Engineer: The target is a DUF479 domain-containing protein from Gammaproteobacteria: MNYLAHFHLAGDDPGLLIGALLGDFVKGEIGSKTFLSAARFDVLPEQTIAGIALHRSVDANFDTLEDLLAFRASMDPSSRRYHGIAIDLMFDYLLSRSWGTFHDGTLAQYSDAIFELLEKHEHAFGTDARAFSQRLREHRLLEKYREPEIIRRIAEGIAKRLGNNTLCVQLDALLEDERHAMAHFERIYPTMQQIARQRASVLAREDFHITNR

The starting minibinder is: MGLTEDEKELYKLLIEFFLGDDKEAYDEFSELIDSGKVKSMDEVLDRLEEKVGLKEQLKFAEQRAIIEDFEEN

How does it sit?

Analyst: All structures and outcomes here are computed, not measured. The binder's fourth helix carries most of the interface. Its L58, I66 and I67, followed by F70, cover a hydrophobic surface including target I85, F132 and I154. Binder lysines meet target aspartates, while binder acids pair with target R81 and R161.

Engineer: Do F to Q at position 18 and L to F at position 45 tend to improve or spoil binding?

Analyst: They are predicted to spoil it badly. Binder position 18 trades a glancing contact with target K27 for one with R81, and position 45 loses its light touch on R81. The pose shifts, and the first helix loses contacts. Both original residues hardly meet the target, so they may support the binder's fold.

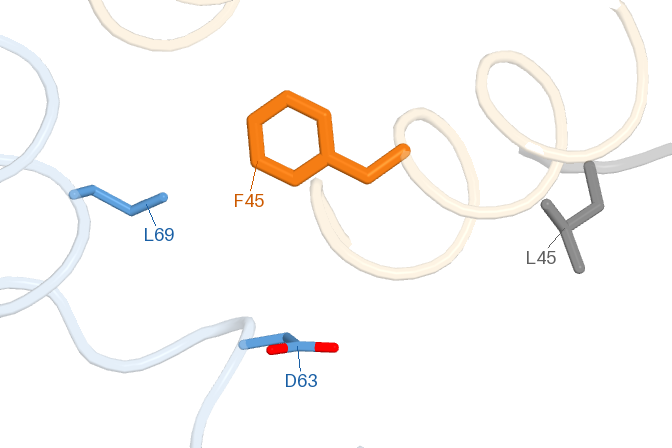
L to F at position 45, old binder overlaid on the new pose, with the old side chain gray, the new orange, and target D63 and L69 blue. Each close-up shows one of several predicted models, with close polar atoms joined by dashes; the text counts only contacts that most of the models share.

Engineer: Estimate the effect of F to Y at position 18, L to R at 58 and A to M at 65.

Analyst: Predicted binding is greatly impaired. Binder L58 originally rests against target Y82, I85 and L162, and A65 against G157 and I158. Charge and bulk may fit poorly there, but no reliable pose emerges to show it.

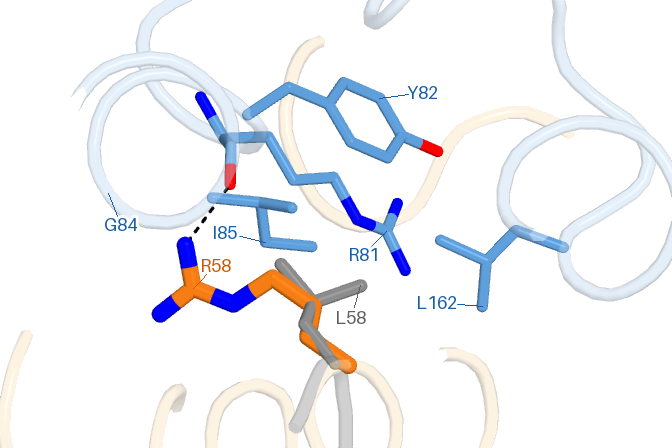
L to R at position 58, with target Y82, I85 and L162.

Engineer: Do D to Q at position 6, F to D at 17 and R to D at 64 improve or worsen binding?

Analyst: They worsen predicted binding sharply. Binder position 6 loses its salt bridge to target K160, and position 17 leaves target F25 and K27. Binder D64 pairs with target R161 in place of D128, apparently too little compensation.

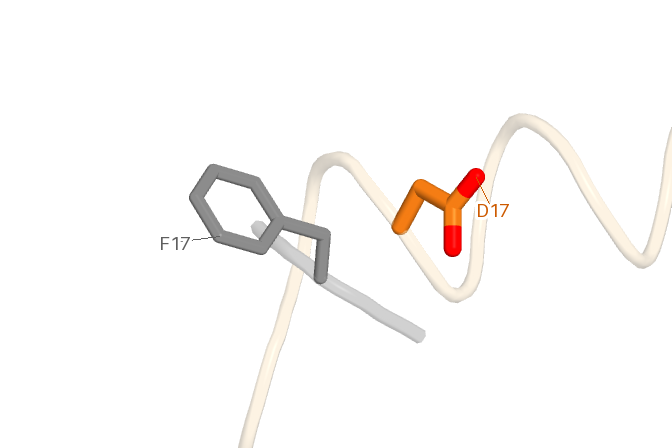
F to D at position 17, old binder overlaid on the new pose, with no target residue close enough to draw.

Engineer: Is L to E at position 54 with K to R at 59 worth synthesizing for tighter binding?

Analyst: No, it is expected to bind far worse. Binder E54 adds a salt bridge to the existing contact with target R81, and R59 bridges target D24 as well as D88. Binder K55 loses target D59, but the contacts don't explain so large a drop.

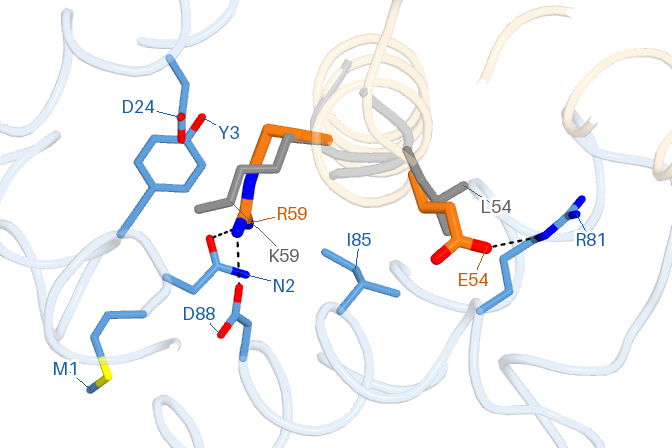
K to R at position 59 and L to E at 54, with target D24, R81 and D88.

Engineer: Do E to Q at position 7 and L to V at 54 strengthen or weaken the complex?

Analyst: They strengthen the modelled complex, and this variant becomes the reference, the base for further edits. Binder position 7 gives up its hydrogen bond to target G163, while V54 still leans on target R81. The contacts offer no clear cause, and neither edit can take sole credit.

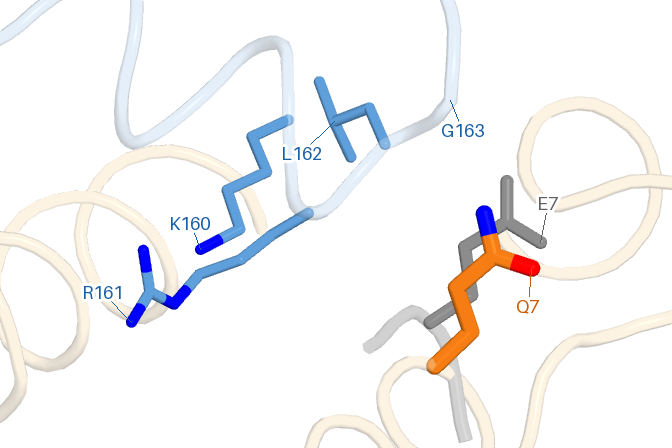
E to Q at position 7, with target R161, L162 and G163.

Engineer: Is complex formation favoured by K to E at position 59 and F to L at 70?

Analyst: It is computed to be strongly disfavoured. Binder K59 pairs with target D24 and D59 in the reference, whereas glutamate probably meets repulsion from target D24 and D88. The smaller binder L70 keeps target H139 and L141 but loses R135, I150 and I154.

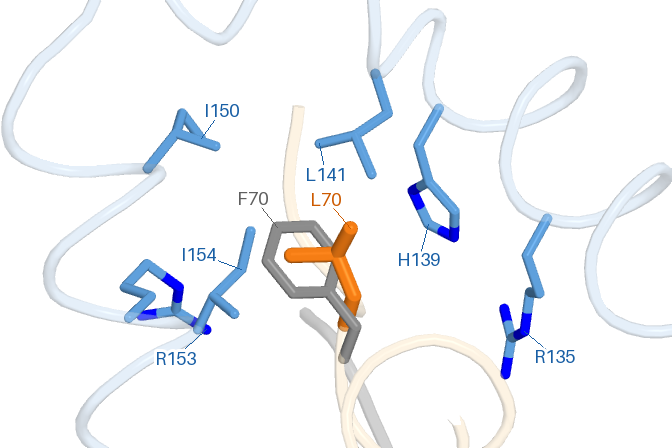
F to L at position 70, with target H139, L141, I150 and I154.

Engineer: Do L to K at position 58, A to F at 61 and E to L at 62 tend to help or spoil binding?

Analyst: They are predicted to spoil it. Binder K58 reaches target D88 but leaves Y82 and L162. Binder F61 and L62 add hydrophobic packing around target I85, while the hydrogen bond to target N2 disappears. The losses may outweigh that packing.

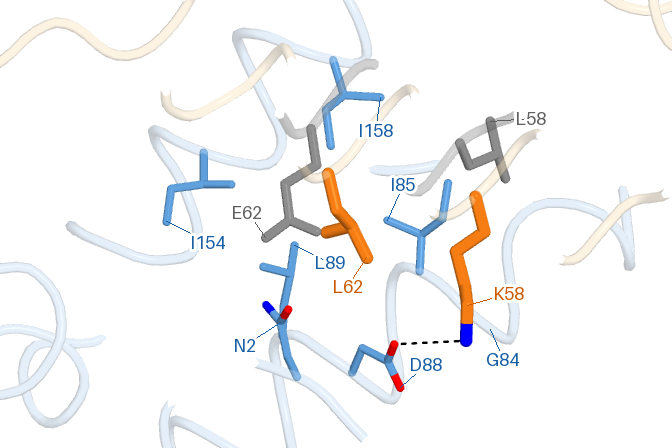
E to L at position 62 and L to K at 58, with target N2, I85 and D88.

Engineer: Estimate what L to K at position 45 and E to L at 72 do.

Analyst: They impair predicted binding. Binder position 45 trades packing against target R81 for a hydrogen bond to Y82, and binder D42 loses its links to both. Binder L72 still touches target H139 but cannot keep glutamate's salt bridge to target K144.

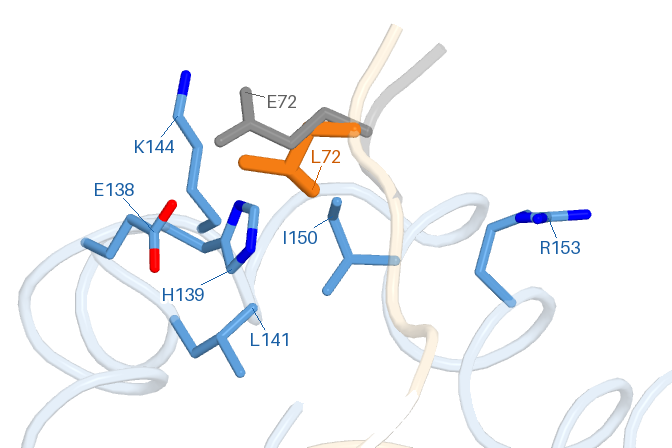
E to L at position 72, with target H139, K144 and R153.

Engineer: Can you tell me whether A to I at position 61, E to Q at 62 and Q to R at 63 improve or worsen binding?

Analyst: They improve predicted binding, making this the reference. Binder I61 packs against target I158 and R161, which alanine only grazes. Binder Q62 keeps the hydrogen bond to target N2, and R63 adds a salt bridge to target D24 and contact with F132. Fuller packing may help, though no edit is isolated.

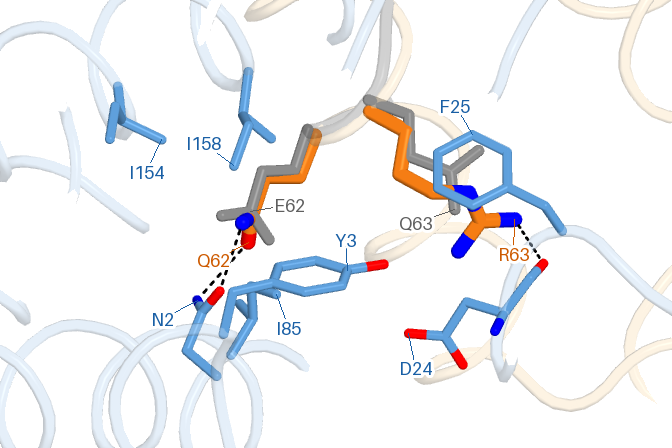
E to Q at position 62 and Q to R at 63, with target N2, D24 and F25.

Engineer: Is F to L at position 18, L to N at 58 and E to S at 72 a variant worth making?

Analyst: No, it is expected to bind worse. Binder position 18 still just brushes target K27, and S72 replaces a like-charge approach to target E138 with a hydrogen bond. However, binder N58 loses target Y82 and L162, suggesting again that this patch prefers a hydrophobic partner.

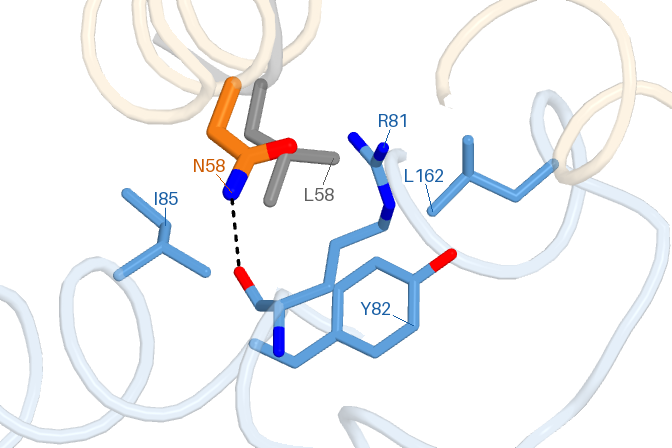
L to N at position 58, with target R81, Y82, I85 and L162.

Engineer: Do L to Y at position 45, A to G at 65 and E to P at 71 strengthen or weaken the complex?

Analyst: They weaken the modelled complex. Binder Y45 firms up contact with target R81 and L162, and P71 reaches target R153. But binder G65 loses alanine's packing against target G157 and R161, and F70 loses contacts. Glycine and proline may unsettle the backbone.

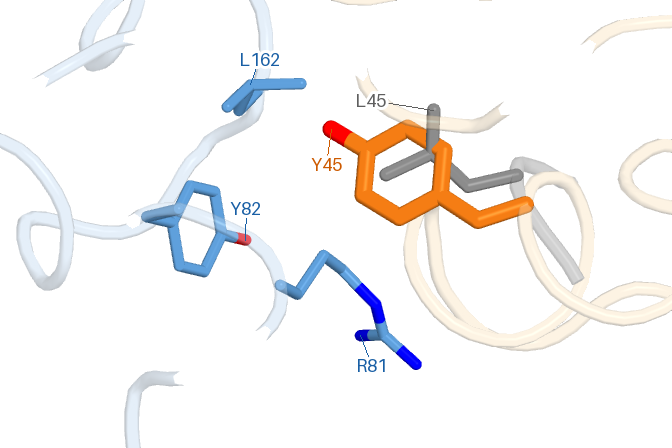
L to Y at position 45, with target R81, Y82 and L162.

Engineer: Is formation favoured or disfavoured by D to M at position 42, Q to E at 62 and E to A at 71?

Analyst: Neither, by prediction, so the reference stays. Binder M42 replaces polar bonds to target R81 and Y82 with packing against R81. Binder E62 keeps glutamine's contacts, and A71 settles against target R135.

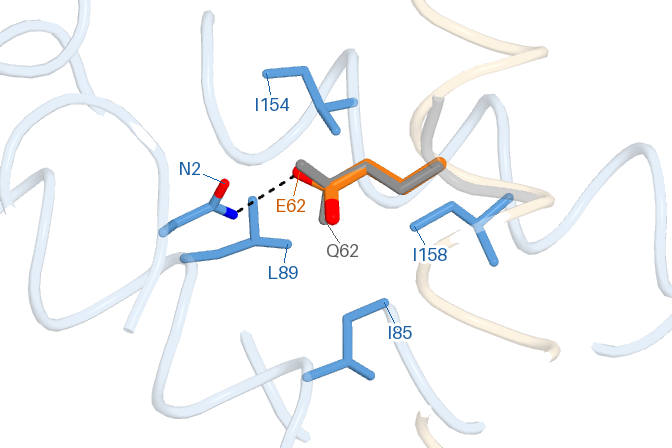
Q to E at position 62, with target N2, I154 and I158.

Engineer: Do K to Y at position 55 and E to S at 71 tend to improve or spoil binding?

Analyst: They are predicted to do neither. Binder Y55 exchanges salt bridges to target D63 and D88 for packing and a hydrogen bond with D88, perhaps an even trade. Binder position 71 remains peripheral.

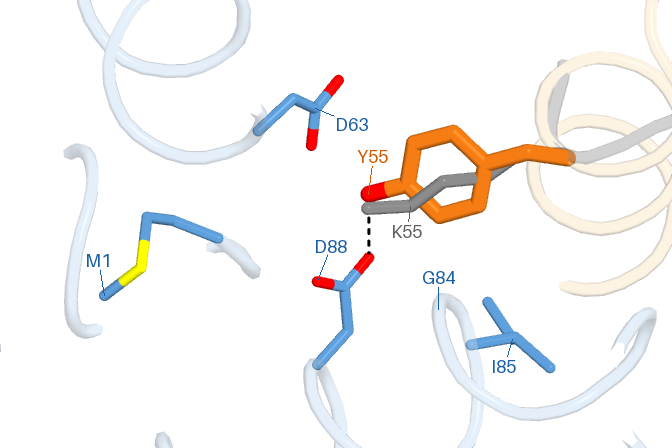
K to Y at position 55, with target D63, G84 and D88.

Engineer: Estimate the effect of F to Y at position 17 and K to V at 55.

Analyst: Predicted binding is about maintained. Binder Y17 preserves the ring's packing against target F25 and K27, adding hydrogen bonds to the target backbone. Binder V55 loses lysine's salt bridges but stays against target G84.

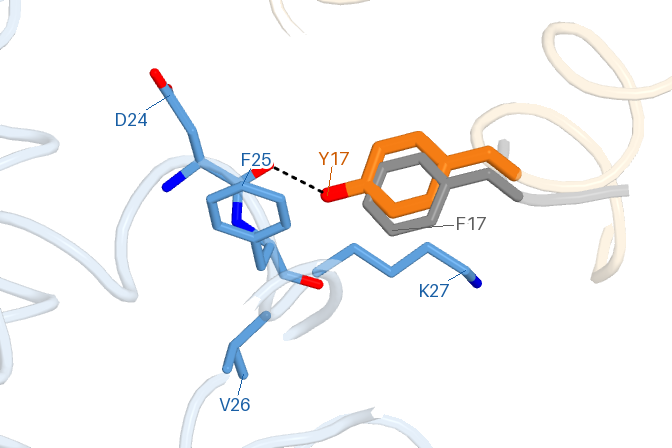
F to Y at position 17, with target D24, F25 and K27.

Engineer: Do D to N at position 21, I to V at 61 and R to M at 63 improve or worsen binding?

Analyst: Neither; the prediction looks neutral. Salt bridges to target K27 and D24 go, but binder N21 still bonds to target T34, V61 covers target I158 and R161, and M63 touches target F25.

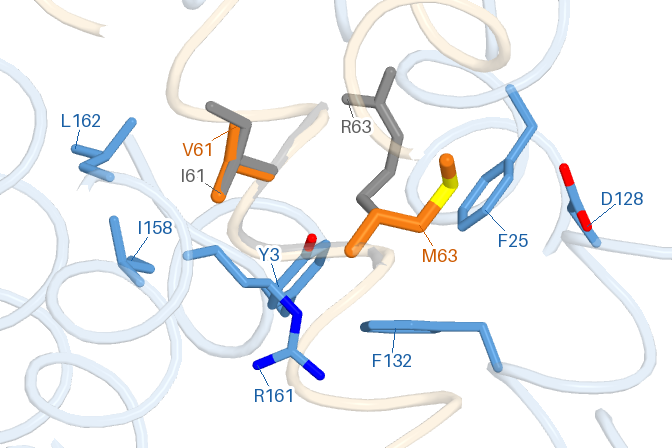
R to M at position 63 and I to V at 61, with target F25, I158 and R161.

Engineer: Is L to F at position 19 with D to N at 42 worth synthesizing?

Analyst: Probably not; computed binding looks unchanged. Binder position 19 has no lasting target contact either way. Binder N42 hydrogen-bonds to target R81 and Y82, so aspartate's charge seems dispensable.

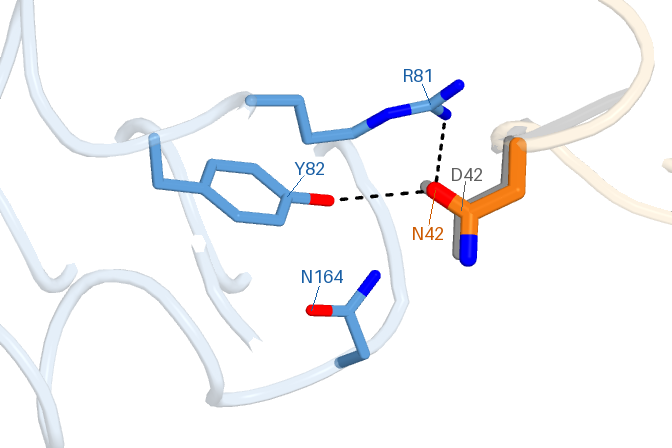
D to N at position 42, with target R81, Y82 and N164.

Engineer: Do D to E at position 42, L to I at 45 and R to Q at 63 strengthen or weaken the complex?

Analyst: Neither, as modelled. Binder E42 keeps target R81 and Y82 and adds N164, while I45 rests more firmly on target R81. Binder Q63 loses the salt bridge to target D24 but retains the bond to its backbone.

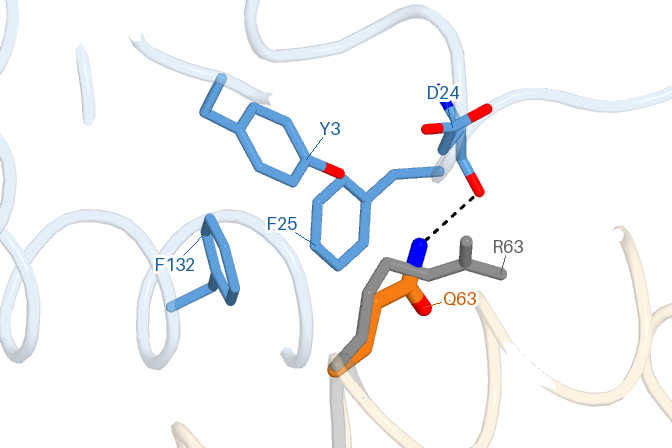
R to Q at position 63, with target D24, F25 and F132.

Engineer: Which design is best overall?

Analyst: The one carrying Q7, V54, I61, Q62 and R63, predicted to be far better than the start: MGLTEDQKELYKLLIEFFLGDDKEAYDEFSELIDSGKVKSMDEVLDRLEEKVGVKEQLKFIQRRAIIEDFEEN

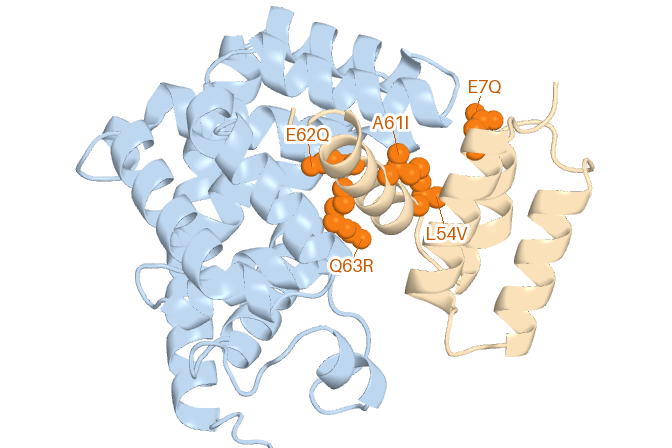
The final complex, target pale blue and binder pale orange, with side chains that differ from the start as orange spheres.

Engineer: What does this target want from a binder?

Analyst: The predictions favour a hydrophobic face built from binder L58, A65, I66, I67 and F70, with isoleucine or valine at 61 and an aromatic ring at 17. They also favour binder K59 beside the target's acids, and glutamine or glutamate at 62 bonding to target N2. Binder positions 42, 55 and 63 tolerate varied side chains.

Because the edits come in groups, these preferences are inferences. The predictions argue against polar residues at binder position 58, acids at 17 or 59, a smaller side chain at 70, and replacing F18 or A65.